# Fitting a nanobody to a BTB domain-containing protein

How does a nanobody grip a surface that mixes exposed backbone, greasy side chains and charges? Polar groups need new partners when they give up water, while hydrophobic ones need a close fit. That is the problem posed by this site on a BTB domain-containing protein from Glomeraceae.

Target sequence: MSVIQEIPAPYFVSLLHEEGSNYFNNKSHAFELKVEGLDRSFFVHLEYLTSQSTFFRDTLANVKEGDLVKIIVPSPETFEPIIEYLYFGNGDKWYDTMSPDNYNDVWENVQHLGLDEKARTICLAYYQNNLAIE

Starting nanobody: EVQLVESGGGLVQPGGSLTLSCAASGSTFSIYAMAWYRQAPGKKRELVAGIFRMGLALYMDSVKGRFTISRDNAKNSVYLQMNSLRAEDTAVYYCAALRFTSSLSVKIYWGQGTLVTVSS

Predicted starting complex, target first:
């Protein structure tokens, strides 16, 4: 008889981030993600996306290894740093890609992708440190 | 709703090998990430190895290079090949099926466990 338990997803996300260097841009066990408006595609791994994004969890339910998935995001030009963040969990590096000119675009992507609380907190910190009048 | 049955545990000498198997039923196997956990006497249950839906595998440091997790979606099964076994690998091993929920949580379904004893 199976016993059901629920635990917070951050435990598994931490494991993913520890292994990020082994899988980032690695085609093994991956599918291809094409973002409209970008000249490149990404080779990505299901759980790196679905564990950290409600958009990806909802849209990638039936994706198989080697599939091509095409998506539209509010800001293609600020998307790549988000993918890198999903693999490494390096909030400081992602923070450093933000600017007064692109912040709204980044935030629109974060909202569209339904990223987790940690990702949203990084964006809020940028706003408070750099854009808030007070 | 998913039911998990482990097998393959037993007594083995240090340096030996053992294959654990876990058969799943009662739900669509391919939607789950799968894992093996273990619990030694007096210790917390800890993750040993995980394998995601498309076959991406993760290992705790102490078993890297010695243990291999694999899955066969056609047979609704997950396996743990354990090589170069050590006394500290002695534990009850649990198969687990994991599914990310819409919240910040993971639903875990447990098997009943299979005992592995590494002893001379």
């Amino acid at each position: 008889m199976s016993v059901i338990q629920e635990i917070p997803a951050p435990y598994f996300v931490s494991l993913l981030h520890e292994e990020g260097s082994n899988y980032f841009n690695n085609k093994s066990h991956a599918f291809e993600l094409k973002v409209e408006g970008l000249d490149r595609s990404f080779f990505v791994h299901l759980e790196y996306l679905t564990s950290q994004s409600t958009f990806f969890r909802d849209t990638l339910a039936n994706v198989k290894e080697g599939d091509l998935v095409k998506i539209i995001v509010p800001s293609p030009e600020t998307f790549e740093p988000i993918i890198e963040y999903l693999y490494f969990g390096n909030g400081d590096k992602w923070y450093d890609t933000m600017s007064p000119d692109n912040y709204n675009d980044v935030w629109e992507n974060v909202q569209h992708l339904g990223l987790d609380e940690k990702a949203r907190t990084i964006c809020l910190a940028y706003y408070q440190n750099n854009l808030a009048i007070e | 709703e998913v039911q998990l049955v482990e097998s393959g545990g037993g007594l083995v000498q240090p340096g030996g090998s053992l294959t654990l198997s876990c058969a799943a039923s009662g739900s669509t196997f391919s939607i789950y990430a799968m894992a093996w956990y273990r619990q030694a006497p007096g210790k917390k249950r800890e993750l040993v190895a995980g394998i995601f839906r498309m076959g991406l595998a993760l290992y705790m440091d102490s078993v890297k290079g010695r243990f291999t997790i694999s899955r066969d979606n056609a047979k609704n099964s997950v396996y743990l090949q354990m090589n170069s076994l050590r006394a500290e690998d002695t534990a009850v091993y649990y198969c687990a099926a994991l599914r990310f929920t819409s919240s910040l949580s993971v639903k875990i379904y447990w098997g009943q466990g299979t005992l592995v004893t590494v002893s001379s």

Every structure and outcome here is computed rather than measured, with binding predicted from a model's assessment of the interface. Numbering runs sequentially along each chain and follows no antibody scheme. Each variant is built on and compared with the best design so far, called the reference. Initially this is the starting nanobody, which has no reliably modelled pose.

## F52V/R53N

The predicted effect of these CDR2 substitutions is negative. They remove an aromatic ring and a positive charge, but neither design can be placed confidently on the target, so contacts cannot explain the difference.

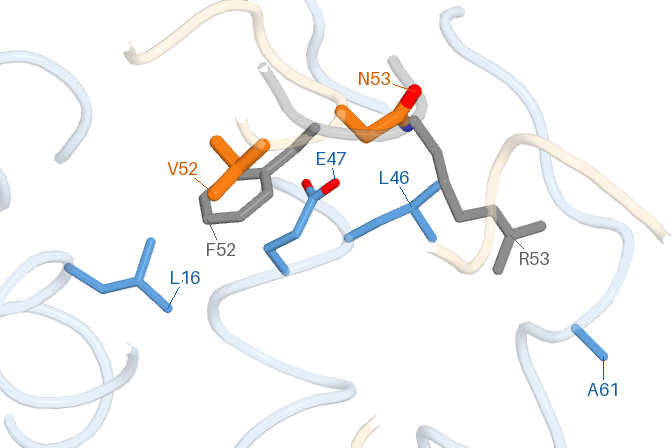
F52V/R53N near target L16, L46, E47 and A61, with old side chains in gray, new ones in orange and target residues in blue. Only one of the repeated predictions is pictured each time, with dashes for its possible hydrogen bonds; the description keeps to bonds found in a majority of the models.

## S102D/L104F

This CDR3 pair is predicted to improve binding greatly, and a well-defined pose emerges. D102 forms a salt bridge with target R57, though it also lies near the like-charged target D58. F104 makes a backbone hydrogen bond with target A9 and nestles against target Q52, S53, T54, L115 and D116.

Charge pairing and aromatic packing could both anchor the loop, and their shares cannot be separated here. This variant becomes the reference.

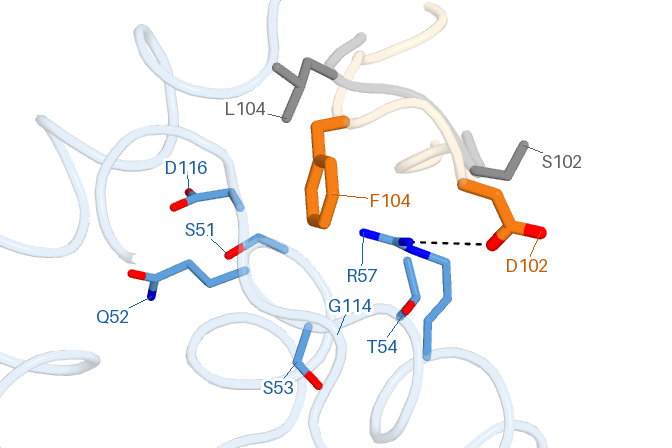
S102D/L104F beside target Q52, S53, T54, R57 and D116.

## F104M/I108L

Together, these substitutions are predicted to destabilize the complex. L108 behaves like the isoleucine it replaces, bonding to the backbone of target Q5 and touching target I7. M104 keeps its backbone bond but loses the ring's packing, and binder D102 loses its salt bridge. That points to position 104, where a flexible chain may be a poor replacement for a flat ring.

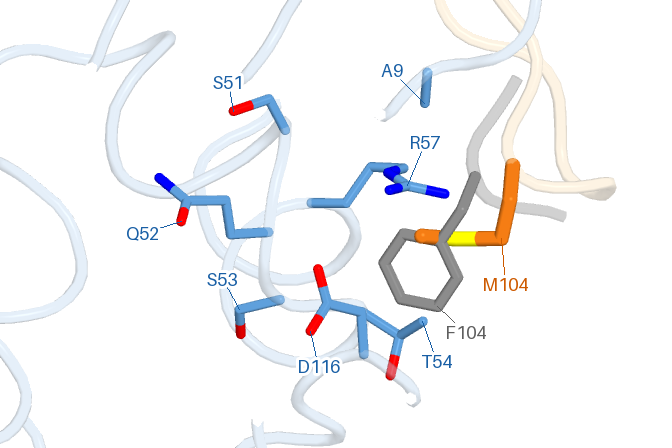
F104M with target A9, Q52, T54, R57 and D116.

## L98V/T101R

This variant is expected to be a much weaker binder. In the reference, L98 rests on target F12, while T101 only grazes target E6 and R57. After the change, no dependable pose remains. Valine may fall short of target F12, or arginine may be repelled by target R57, but neither substitution is tested alone.

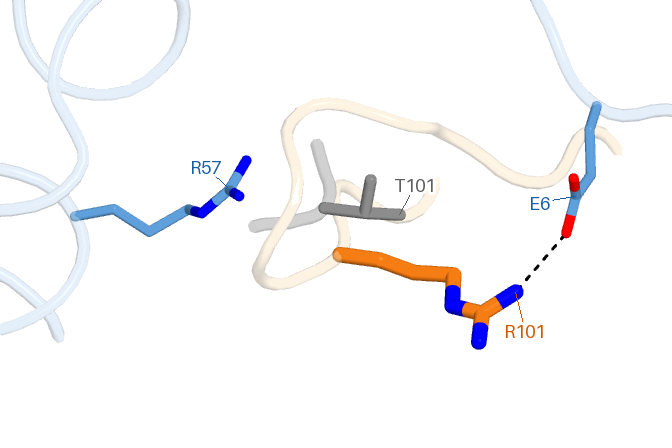
T101R alongside target E6 and R57.

## R53D/S105G

These changes are predicted to impair binding. R53 lies against target L46 and hydrogen-bonds with target E47 and A61, whereas D53 finds no lasting partner. G105 gives up the serine's hydrogen bond to target E6. The pose shifts, and binder M54 loses hold of target H29, F31 and V63. An acid near target E47 and a more flexible CDR3 are both plausible costs.

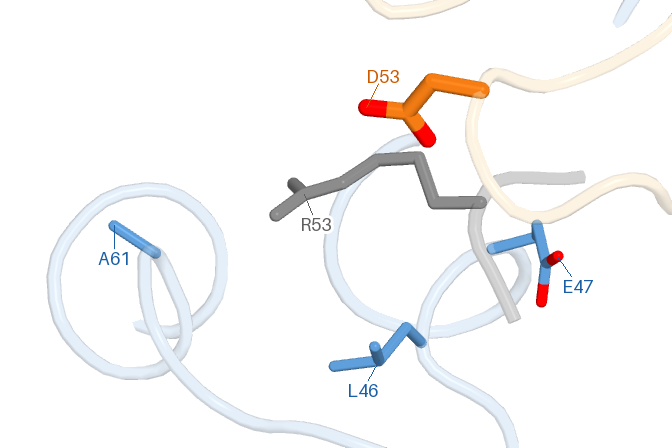
R53D near target L46, E47 and A61.

## F52N

On its own, F52N is predicted to be harmful. The phenylalanine presses against target L16 and E47, while the asparagine meets target E18 in a different pose. A small polar amide probably cannot supply the hydrophobic surface that seats CDR2.

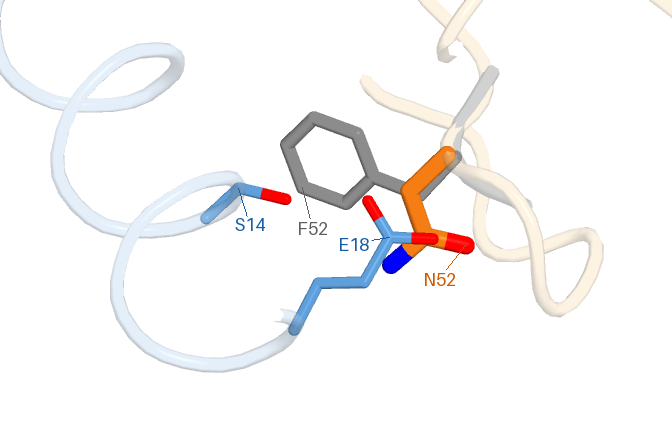
F52N near target S14 and E18, with the old binder laid onto the new pose.

## F104Y

Adding a hydroxyl to this ring has a negative predicted effect. The backbone bond to target A9 survives, but packing against target Q52, S53, T54, L115 and D116 disappears, along with the salt bridge from binder D102. Methionine shows the same losses, suggesting a niche that suits phenylalanine's particular shape and nonpolar tip.

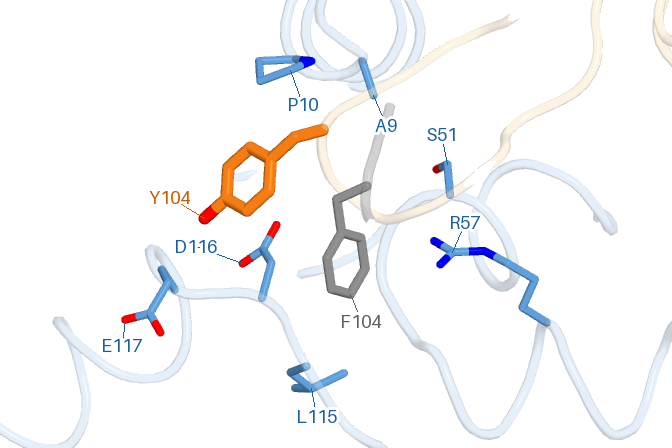
F104Y among target A9, P10, S51, R57, L115 and D116.

## V106L

This substitution is predicted to be harmless, with no clear gain. Both residues make a backbone hydrogen bond with target I7. Valine touches target A9, whereas leucine reaches target I7 and F12, apparently an even trade. The reference keeps valine.

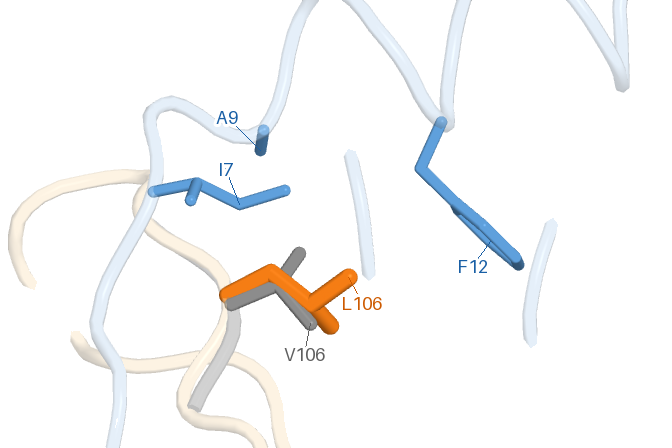
V106L beside target I7, A9 and F12.

## M54D/Y109T

The predicted effect is strongly negative, and the nanobody's placement becomes uncertain. In the reference, M54 lies among target F31, L46, V63, K64 and E65, and Y109 covers target I4. Burying aspartate in largely hydrophobic surroundings near a glutamate is likely costly, although losing the tyrosine may matter too.

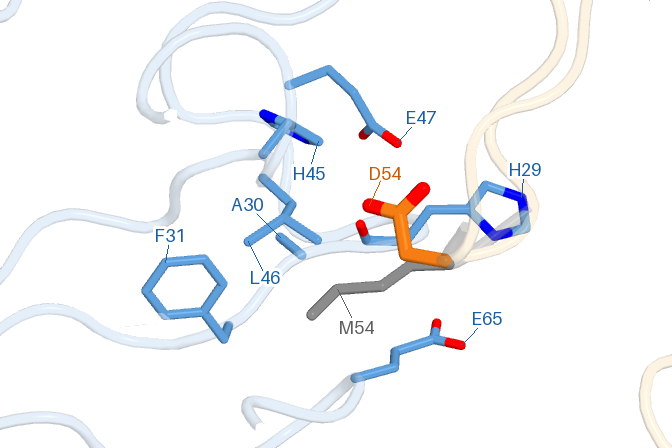
M54D near target H29, F31, L46 and E65, with the variant laid onto the earlier design's pose.

## K107L

Leucine here is predicted to stabilize the complex. Both side chains lean on target E6, so the contacts do not explain the gain. The lysine forms no salt bridge with that glutamate, and leucine may offer similar packing with less cost in shedding water. K107L joins the reference.

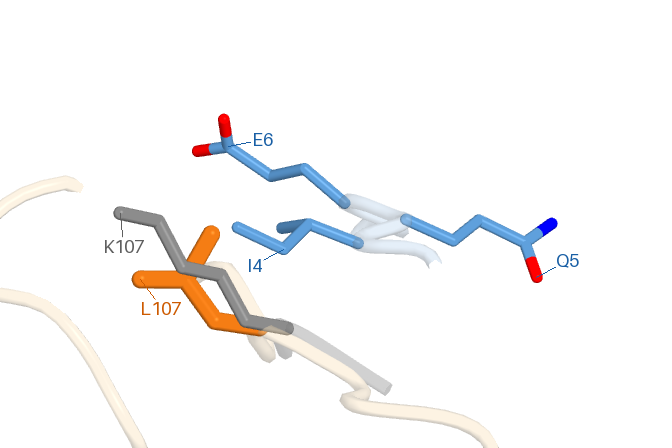
K107L next to target I4, Q5 and E6.

## M54W/V106L

This pair is predicted to impair binding severely. W54 retains methionine's partners and adds target A30, while L106 adds packing on target I7 and F12. Elsewhere, binder R53 loses its hydrogen bond to target A61, and binder F100 parts from target E47.

Since V106L alone is neutral in the previous reference, tryptophan is the likelier cause. Its bulk may displace neighboring interactions even as it touches more of the target.

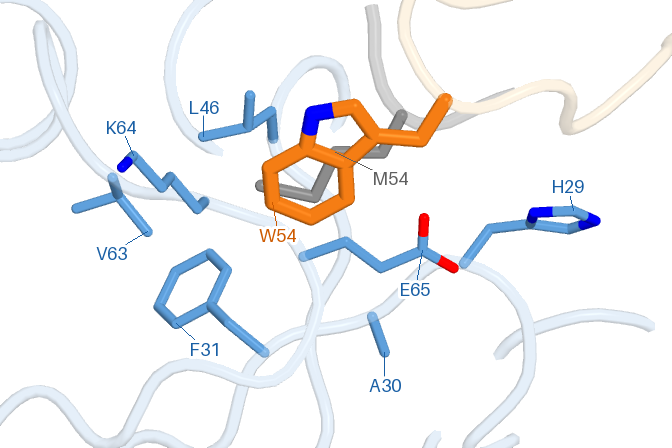
M54W among target H29, A30, F31, L46 and V63.

## M54L/L58H

A weaker binder is expected from these CDR2 substitutions. L54 keeps the backbone hydrogen bond to target H29 but no longer packs against target H29, F31 or V63. H58 still touches target E19 but loses target Y23. Branched leucine may lack methionine's reach, and histidine is more polar than the leucine it replaces, so either could contribute.

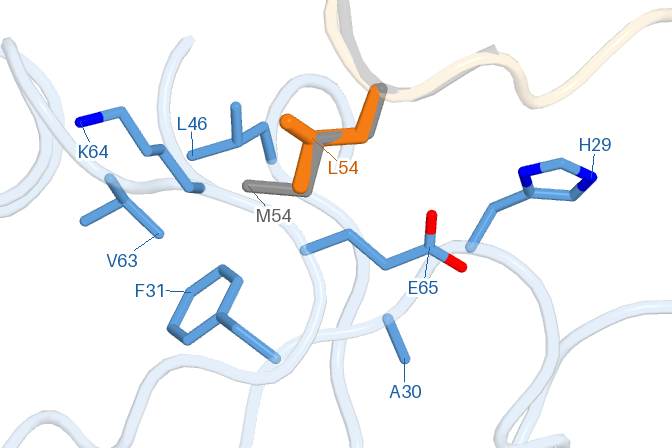
M54L with target H29, F31, L46, V63 and E65.

## S105T/V106L

This combination is predicted to be helpful. T105 preserves serine's hydrogen bond and packing with target E6, L106 trades target A9 for packing on target I7 and F12, and binder D102 gains contact with target T54.

Threonine favors an extended backbone and may steady this stretch against the target's strand. It is never tested alone, however, so the gain could depend on the pair. Both substitutions enter the reference.

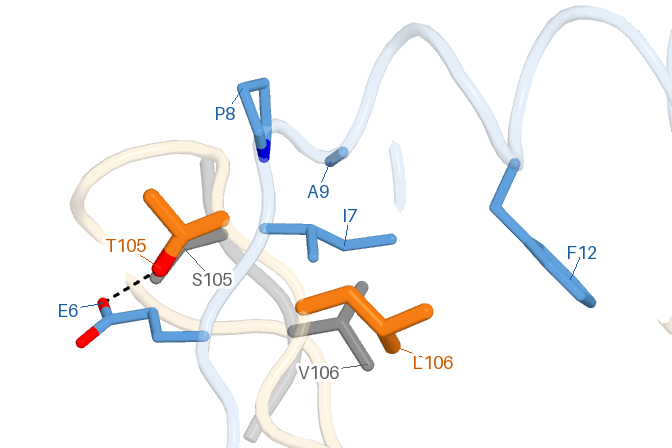
S105T/V106L along target E6, I7, P8, A9 and F12.

## T101W

Tryptophan at this position is predicted to destabilize the complex substantially. The backbone hydrogen bond from T101 to target R57 gives way to packing on target E6, and neighboring binder F100 loses target F12 and E47. New hydrogen bonds from the framework to target S2 do not compensate. Together with the variant containing T101R, this suggests that the loop poorly accommodates a large residue here.

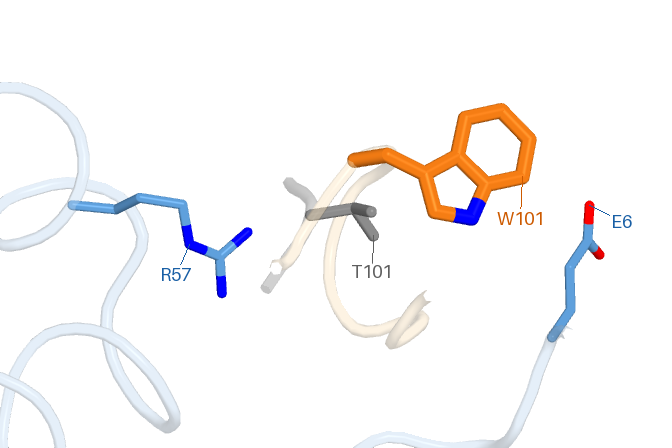
T101W near target E6 and R57.

## M54F/A57P

The predicted effect is roughly neutral. F54 keeps methionine's contacts except for target F31, and P57 preserves alanine's backbone hydrogen bond to target Y23. Phenylalanine seems tolerable at position 54, at least alongside this proline, but the reference stays unchanged.

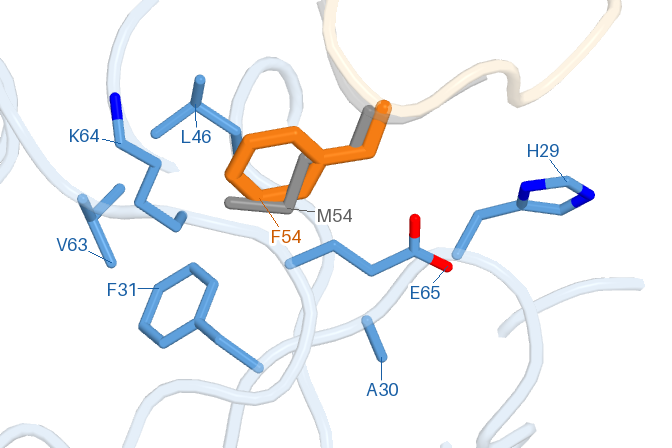
M54F among target H29, F31, L46, V63 and K64.

## The resulting design

The best design overall carries S102D/L104F/S105T/V106L/K107L, all in CDR3. Its interface is modelled with confidence, and it is expected to be a far stronger binder than the starting nanobody.

Final sequence: EVQLVESGGGLVQPGGSLTLSCAASGSTFSIYAMAWYRQAPGKKRELVAGIFRMGLALYMDSVKGRFTISRDNAKNSVYLQMNSLRAEDTAVYYCAALRFTDSFTLLIYWGQGTLVTVSS

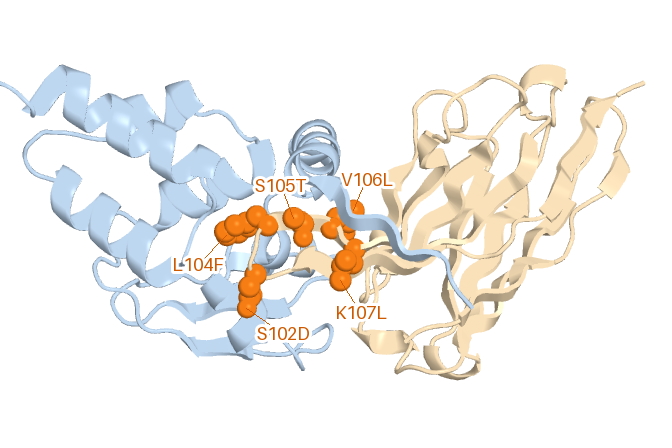
The final complex, with the target in pale blue, the binder in pale orange and side chains that differ from the start as orange spheres.

## What this target wants from a binder

The predictions favor a binder that runs alongside the target's N-terminal strand. Binder F104, L106, I108 and W110 pair backbone to backbone with target A9, I7, Q5 and V3, respectively. The preferred side chains are phenylalanine at 104, aspartate at 102 facing target R57, threonine at 105 together with leucine at 106, and leucine over lysine at 107.

They also favor retaining hydrophobic support from binder F52, L98 and F100 around target F12. In CDR2, arginine at 53 reaches toward target L46 and A61, while position 54 suits methionine or possibly phenylalanine.

The clearest things to avoid, each predicted to be harmful alone, are asparagine at 52, tyrosine at 104 and tryptophan at 101. Paired substitutions also cast doubt on aspartate at 53 or 54, leucine or tryptophan at 54, arginine at 101 and methionine at 104. In these models, a side chain's fit with its neighbors appears to matter more than how much of the target it touches.